Minibinder variants against a DUF559 domain-containing protein

The target is a DUF559 domain-containing protein from a marine sediment metagenome.

Target sequence: MRQSRQQRTPTTEPMENELSQFHGLVNEALDMAGIAHEDEYPISVGGKDYQLDCWLPEYYACVEADGKGHTGKLRKDKVRDALLDSAGIPTLRITQKMVDSNSAEELAVHLRLWVLSIFGTIDERRKRRENRDAMWD

Starting binder sequence: DEEKEIDKEVLSLLQSFASKIFKIFDKISNPDDDDDDDVVKAKKLKKLKKEKQQIKKLLKEIDGVGNPEDKFYAKALLYDAEVLIEKLENR

A model of the two together, with the target as the first chain:
């Protein structure tokens, strides 16, 4: 009855689940760290398609919002991360435990430390992917 | 050529500092059952303070002479080390 008429524009699709909220917390930390990122980024590596939670184009790297505490680290996640890493794309996974133990500023520090630890290898990693992709085609 | 070689050395040091500090942070953020010991905490603090001092020394050596990006990164690492020291001291 009180909702018979609301003149607000509805926002539908991007507000569906807790994974989107957790991903939003990771994005806030990335923004606070000053790290450019692209969400739900499609990429093909060695003829195989992936969707990355956060693609970091400046660092040639991936951040995954790993907020669901299902059976922990699934074998598929470990294999995926290893394959991407071998092709030059390292992954940092942000877990629920990390979000629970840290403020957004502290998560931003974590992310910044990570990208600074890997930025010197970007050219080598790009070449590794080019070589991998050349073998596929 | 001398400038390229110095810049490579500075970059390598910055990556080493970032990696060492990242590993300490990762451990603090993902505590295991055995991470509450005061001795272990004191060792982490000592290591962070050592890295902080090493970064300060590097910053002085490259200030006004080196690549501006290196100066920016060194200042960022110094701030990050200070955040971690504060977090661990308040724990």
């Amino acid at each position: 009855m009180r909702q018979s008429r609301q003149q607000r524009t509805p926002t539908t699709e991007p507000m569906e689940n807790e994974l989107s909220q957790f991903h939003g917390l990771v994005n806030e930390a990335l923004d606070m760290a000053g790290i450019a990122h692209e969400d739900e980024y499609p990429i093909s590596v060695g003829g195989k398609d992936y969707q990355l939670d956060c693609w970091l184009p400046e660092y040639y790297a991936c951040v995954e919002a790993d907020g669901k505490g299902h059976t922990g680290k699934l074998r598929k996640d470990k294999v995926r991360d290893a394959l991407l890493d071998s092709a030059g794309i390292p992954t940092l996974r942000i877990t629920q435990k990390m979000v629970d133990s840290n403020s957004a500023e502290e998560l931003a520090v974590h992310l910044r430390l990570w990208v600074l630890s890997i930025f010197g290898t970007i050219d080598e990693r790009r070449k590794r992917r080019e070589n991998r992709d050349a073998m596929w085609d | 050529d001398e400038e390229k070689e110095i810049d490579k050395e500075v970059l390598s040091l910055l990556q080493s500092f970032a990696s060492k500090i990242f590993k300490i942070f990762d451990k603090i953020s993902n505590p295991d059952d055995d991470d509450d010991d005061d001795v272990v905490k004191a060792k982490k603090l000592k290591k962070l303070k050592k890295e902080k001092q090493q970064i300060k020394k590097l910053l002085k050596e490259i200030d006004g002479v080196g690549n501006p990006e290196d100066k920016f990164y060194a200042k960022a690492l110094l701030y990050d080390a200070e955040v971690l020291i504060e977090k661990l001291e308040n724990r």

All structures and changes in binding reported here are predicted, not measured.

Variant 1. The binder edits are F22->I and L84->H. F22, on helix 1, lies against target L92, H110, L113 and W114; L84, on helix 3, grazes target L113. With both in place, the binder is predicted to fall far short of the parent sequence. No reliable bound structure emerges. Isoleucine may be too small to replace the ring, though polar H84 could also contribute.

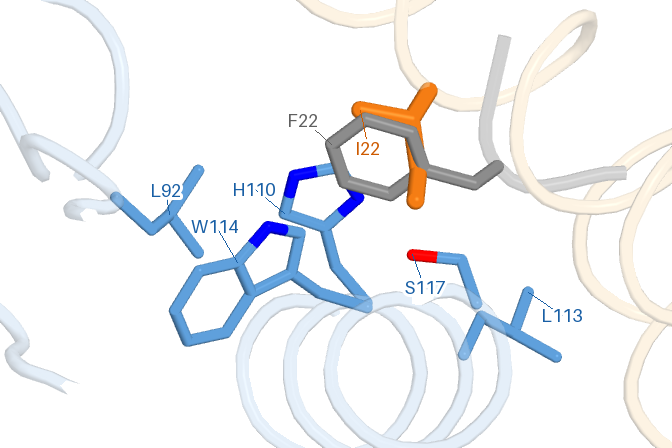
F22->I beside target L92, H110, L113 and W114, with the old side chain gray, the new one orange and target residues blue. Only one of the repeated predictions is pictured each time, with dashes for its possible hydrogen bonds; the text goes by what most predictions agree on, which may be fewer bonds.

Variant 2. The edits are A18->D and L84->M. A18 sits against target L116 and S117, and L84 skims target L113. Modelling suggests much poorer binding. The binder's placement is uncertain; burying a charge beside a leucine is a plausible cause, but M84 is not tested alone.

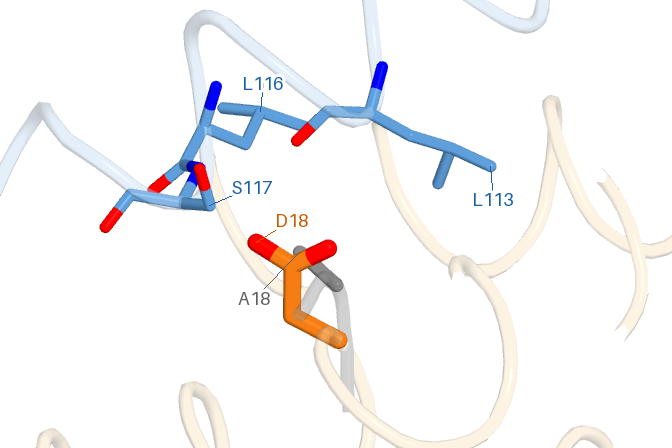
A18->D with target L113, L116 and S117.

Variant 3. A76->Y and Y79->R both fall on helix 3, where A76 brushes target R112 and Y79 hydrogen-bonds to target E105. The computed binding call is weakened relative to the parent sequence. Y76 rests on R112 and binder D32 gains a salt bridge to target K97, but R79 finds no lasting partner despite complementing E105 in charge. Losing the tyrosine's bond may outweigh the gains.

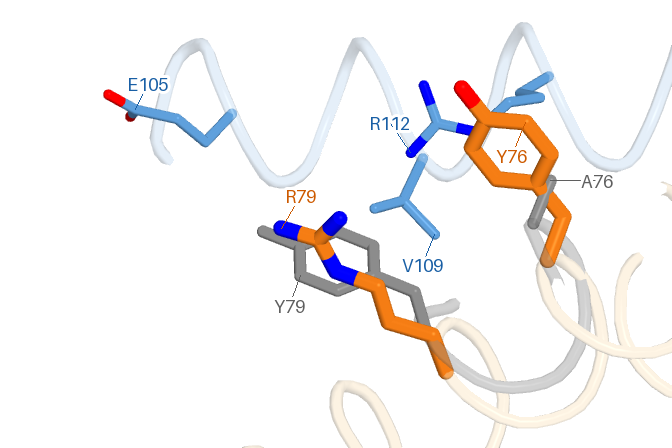
Y79->R and A76->Y with target E105, V109 and R112.

Variant 4. The edits are L11->K and L77->F, at leucines that contact target F119 and L116, respectively. With the parent sequence as baseline, the pair sharply lowers predicted affinity. The complex cannot be modelled with confidence. Lysine brings charge to a nonpolar contact, and phenylalanine may crowd L116.

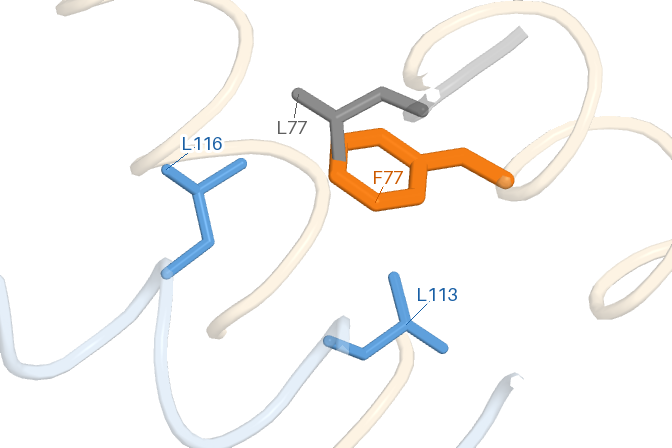
L77->F with target L113 and L116.

Variant 5. The edits are S29->Q and L77->I. S29 hydrogen-bonds to target N102, and L77 leans on target L116. My read of the prediction is a probable gain in affinity. Q29 keeps the bond and reaches target M98, while I77 still meets L116. Binder L84 picks up target V109, and binder F25 loses target N102 and L113. Glutamine's extra reach may help, although the edits are not separated. Both carry forward into the parent sequence.

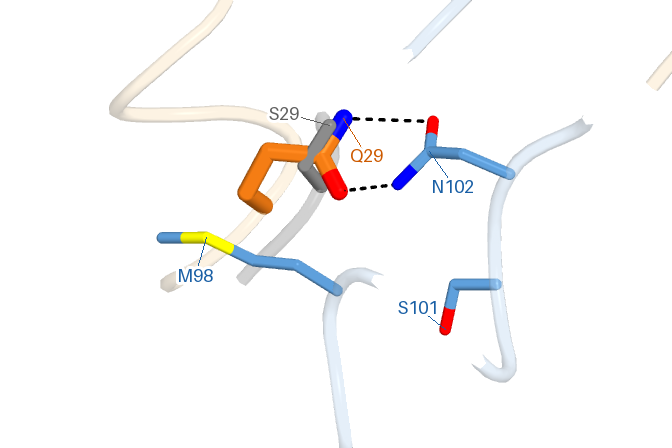
S29->Q with target M98, S101 and N102.

Variant 6. L11->F and S19->T lie on helix 1, where L11 touches target F119 and S19 only grazes target S117. This variant is a drop, predicted to bind far worse. F11 meets both F119 and target G120, and T19 remains marginal. The contacts do not explain the loss.

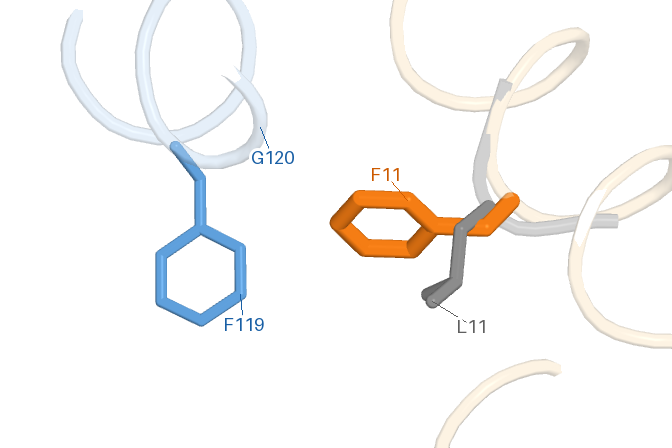
L11->F with target F119 and G120.

Variant 7. The edits are S19->T, at the slight contact with target S117, and F22->T, against target L92, H110, L113 and W114. With these in place, the modelled binder underperforms the parent sequence by a wide margin. It has no dependable position on the target. Small, polar threonine probably cannot fill the ring's space, though T19 also appears in the weak variant 6.

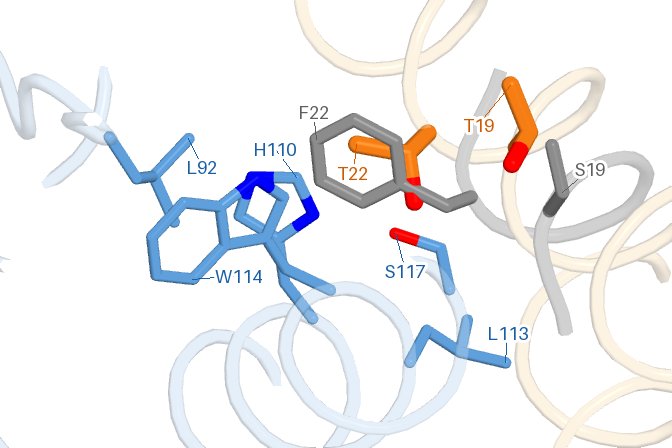
F22->T and S19->T with target L92, H110, L113, W114 and S117.

Variant 8. The edits are L11->K and D80->K. L11 contacts target F119; D80, on helix 3, lies over target V109 and L113 and forms a salt bridge with target R112. The calculation points to much poorer binding, with no trustworthy complex. K80 would put like charges together at R112, and K11 may add its own penalty.

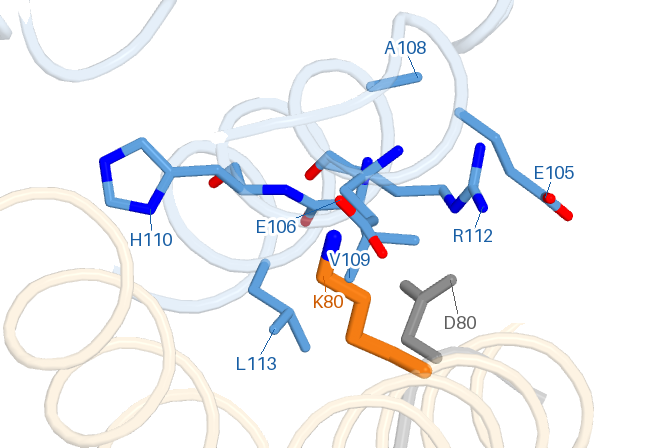
D80->K, overlaid on the parent sequence's bound structure, with target V109, R112, L113 and their neighbours.

Variant 9. The edits are F25->Q and P31->R. F25, on helix 1, covers target E106, V109 and H110, while loop residue P31 brushes target K97. The predicted binding call is greatly weakened. Q25 retains V109 and H110 and hydrogen-bonds to the latter; R31 stays peripheral. Binder V83 and L84 lose V109, and binder K87 loses its bond to the target S101 backbone. The ring may support helix 3's packing, though removing proline could also alter the loop.

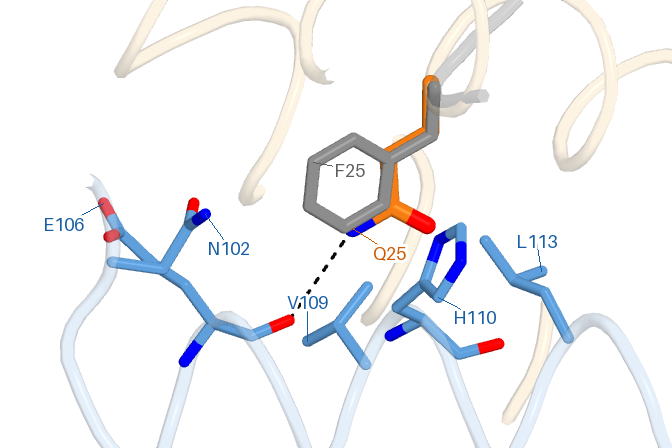
F25->Q with target N102, E106, V109, H110 and L113.

Variant 10. The edits are S19->D and I77->A. S19 skims target S117, and I77 rests on target L116. Against the parent sequence, they lower computed affinity substantially. D19 remains marginal and A77 loses L116. Target L113 gains binder A18 but loses binder F22, and binder Q15 loses a hydrogen bond to the target G120 backbone. Alanine is probably too short here, although D19 may share responsibility.

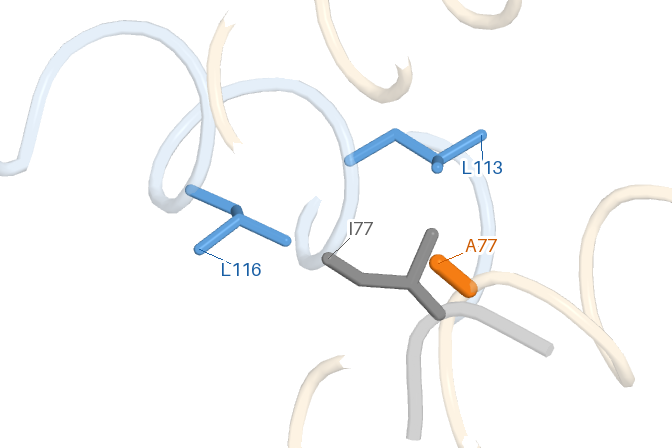
I77->A with target L113 and L116.

Variant 11. The edits are F25->K and Q29->V. F25 contacts target E106, V109 and H110; Q29 touches target M98 and hydrogen-bonds to target N102. I read the prediction as a probable large loss in affinity. No bound arrangement is convincing. Lysine lacks the flat aromatic surface, and valine's side chain cannot hydrogen-bond, so either could matter.

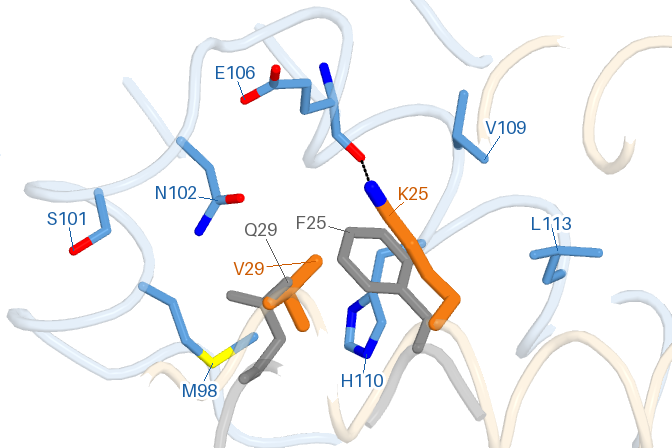
F25->K and Q29->V with target M98, N102, E106, V109 and H110.

Variant 12. The edits are F22->M and D80->L. F22 spans target L92, H110, L113 and W114, while D80 meets target V109, L113 and R112. This one is a drop, with far weaker modelled binding. M22 misses L92, and L80 keeps only L113. The binder shifts, and its Q15 trades backbone bonds to target S117 and G120 for one to target L116. Hydrophobicity alone seems not to replace the ring's shape and the salt bridge.

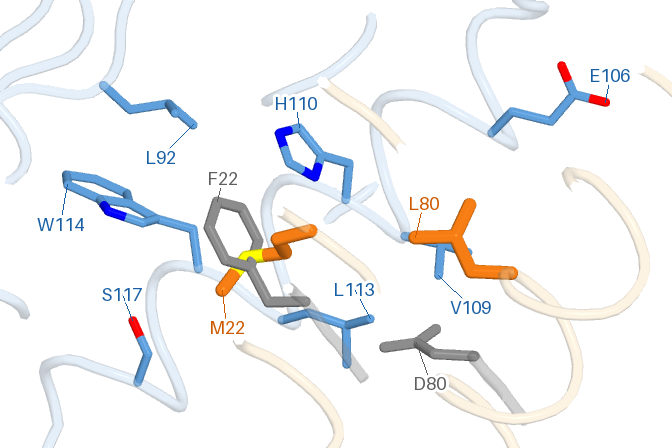
F22->M and D80->L with target L92, V109, H110, L113 and W114.

Variant 13. F22->Y edits the ring next to target L92 and W114, and D80->N edits the partner of target R112. With both in place, the binder is expected to trail the parent sequence badly. Its placement is unresolved. These edits look conservative, but the added hydroxyl may not fit, and asparagine cannot form a salt bridge.

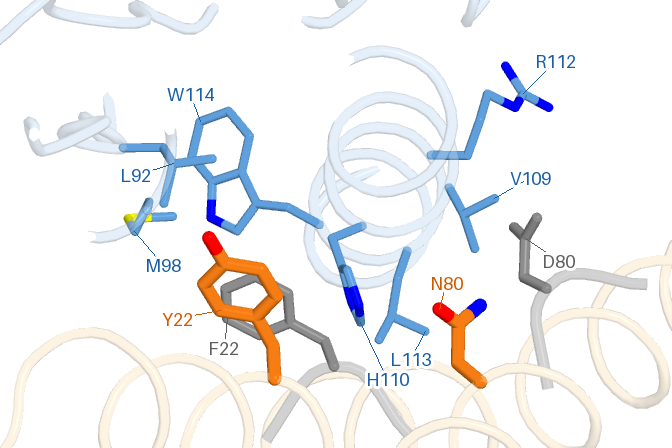
F22->Y and D80->N with target L92, H110, R112, L113 and W114.

Variant 14. The edits are L13->S and V83->L. L13, on helix 1, has no stable target contact; V83, on helix 3, touches target V109. Modelling suggests much worse binding. Neither new residue holds a contact. Binder I21 and F22 lose target L113 as binder F25 gains it, and Q15 loses its bond to target G120. Leucine may fit poorly at 83, or serine may destabilize the binder's helix.

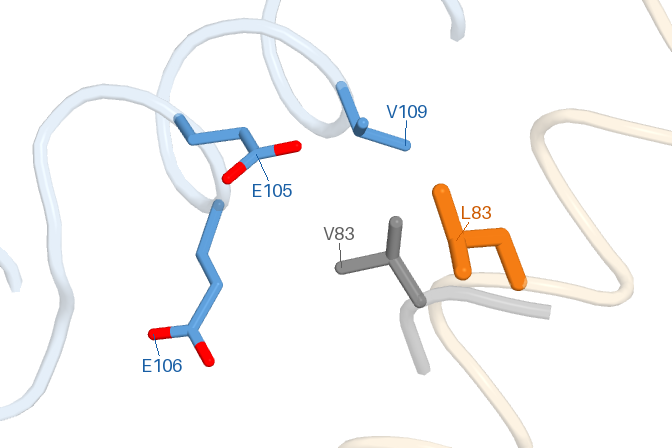
V83->L with target E105, E106 and V109.

Variant 15. The edits are D26->E and A76->L. D26, on helix 1, grazes target M98 and H110, and A76 now has no steady partner. The computed binding call is improved relative to the parent sequence. E26 lightly touches target L92 and H110, while L76 lies against target R112. Leucine plausibly covers the nonpolar stem of the arginine. Y76 also reached R112 in the weaker variant 3, but with Y79 replaced, so neither variant isolates this contact. Both edits join the parent sequence.

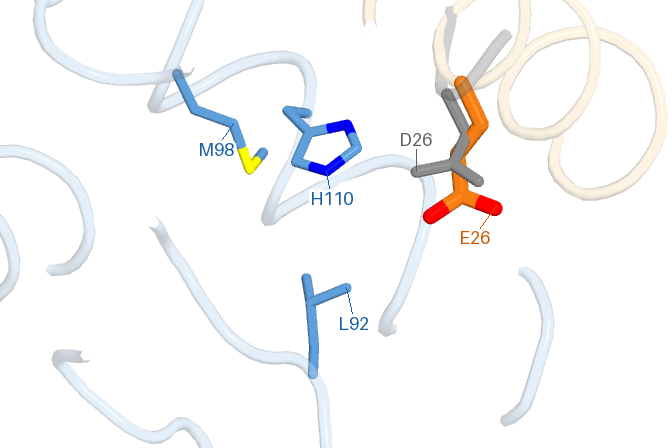
D26->E with target L92, M98 and H110.

Variant 16. L14->F and N90->S, on helices 1 and 3, replace residues without lasting target contacts. Taking the parent sequence as baseline, they lower predicted affinity. Neither new side chain engages the target. Binder L11 regains target F119, a contact absent from the current parent sequence, while Q15 loses its bond to target G120. An indirect adjustment of helix 1 is possible.

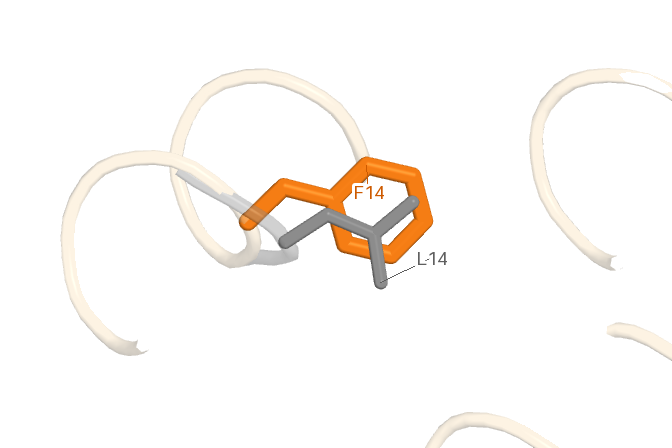
L14->F, with no target residue close enough to show.

Variant 17. The edits are E3->D on helix 1 and E61->K on helix 2, where neither residue holds a target contact. My read of the model is probably no real difference. Both positions stay off the interface, which likely explains why even a charge reversal is tolerated. The parent sequence stands.

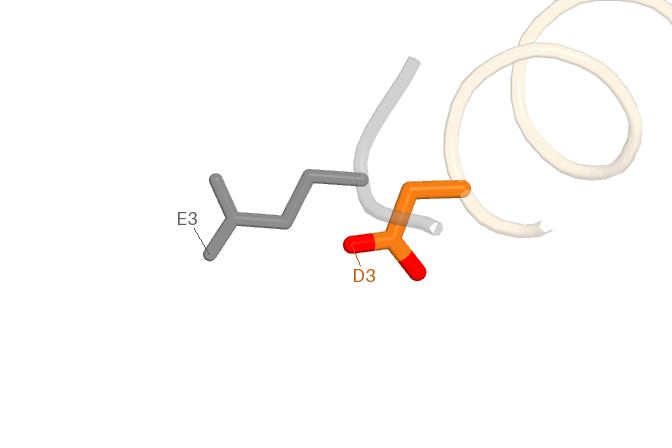
E3->D, with no target residue near enough to appear.

Variant 18. The edits are F22->V and A81->L. F22 contacts target L92, H110, L113 and W114, while A81, on helix 3, has no regular target partner. The variant is a drop, computed to bind much worse. V22 loses L92 but keeps the other three, L81 stays off the target, and binder Q29 adds packing against target N102. Valine probably underfills the site, though L81 could strain the binder's fold.

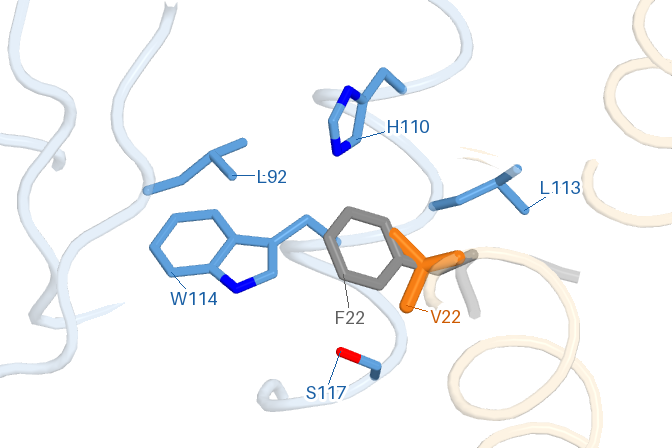
F22->V with target L92, H110, L113 and W114.

Variant 19. The edits are Q15->F and D80->S. Q15, on helix 1, touches target S117 and hydrogen-bonds to the backbone of target S117 and G120; D80 meets target V109, L113 and R112. With these in place, the binder is predicted to underperform the parent sequence. F15 lies against target L116, F119 and G120, and S80 hydrogen-bonds to target H110 while retaining L113. The salt bridge and Q15's bonds disappear, as does binder Y79's bond to target E105. The new contacts apparently cannot repay these polar losses.

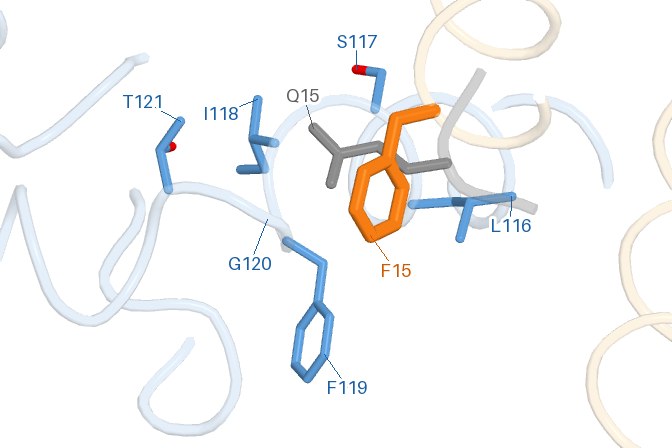
Q15->F with target L116, S117, F119 and G120.

The best design is variant 15, carrying S29->Q, L77->I, D26->E and A76->L. It is predicted to bind far better than the start, with a confidently modelled interface.

Final binder sequence: DEEKEIDKEVLSLLQSFASKIFKIFEKIQNPDDDDDDDVVKAKKLKKLKKEKQQIKKLLKEIDGVGNPEDKFYAKLILYDAEVLIEKLENR

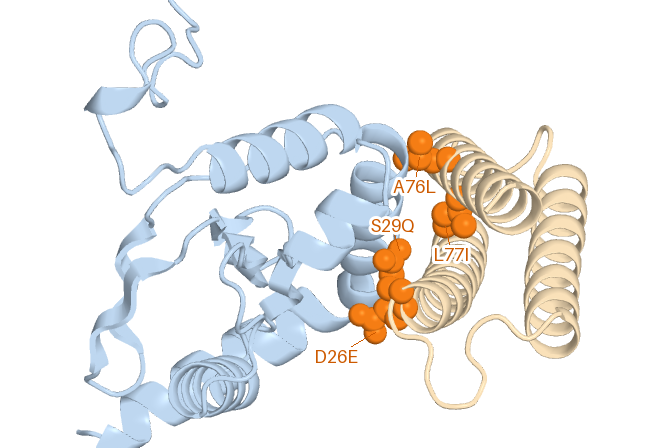
The final complex, with the target pale blue, the binder pale orange and side chains changed from the start as orange spheres.

The predictions favor a binder that lays hydrophobic side chains from helices 1 and 3 along the target helix bearing V109, L113 and L116. Phenylalanine is preferred at binder position 22, reaching target L92, H110, L113 and W114, and at 25, over target N102, E106 and H110. Around these rings, the favored binder residues are small A18 and aliphatic I21, L76, I77, V83 and L84, with Y73 also covering target L116.

The models also favor specific polar pairs: binder D80 with target R112, Q15 with the target backbone at S117 and G120, Q29 with target N102, Y79 with target E105, and K87 with target S101, N102 and E106. They argue against replacing either phenylalanine, removing the acid at 80, adding charge at 11 or 18, and making 77 tiny or aromatic. More contacts need not improve predicted binding, and edits off the interface are not always harmless. Because every variant pairs two edits, these preferences for single positions remain inferences.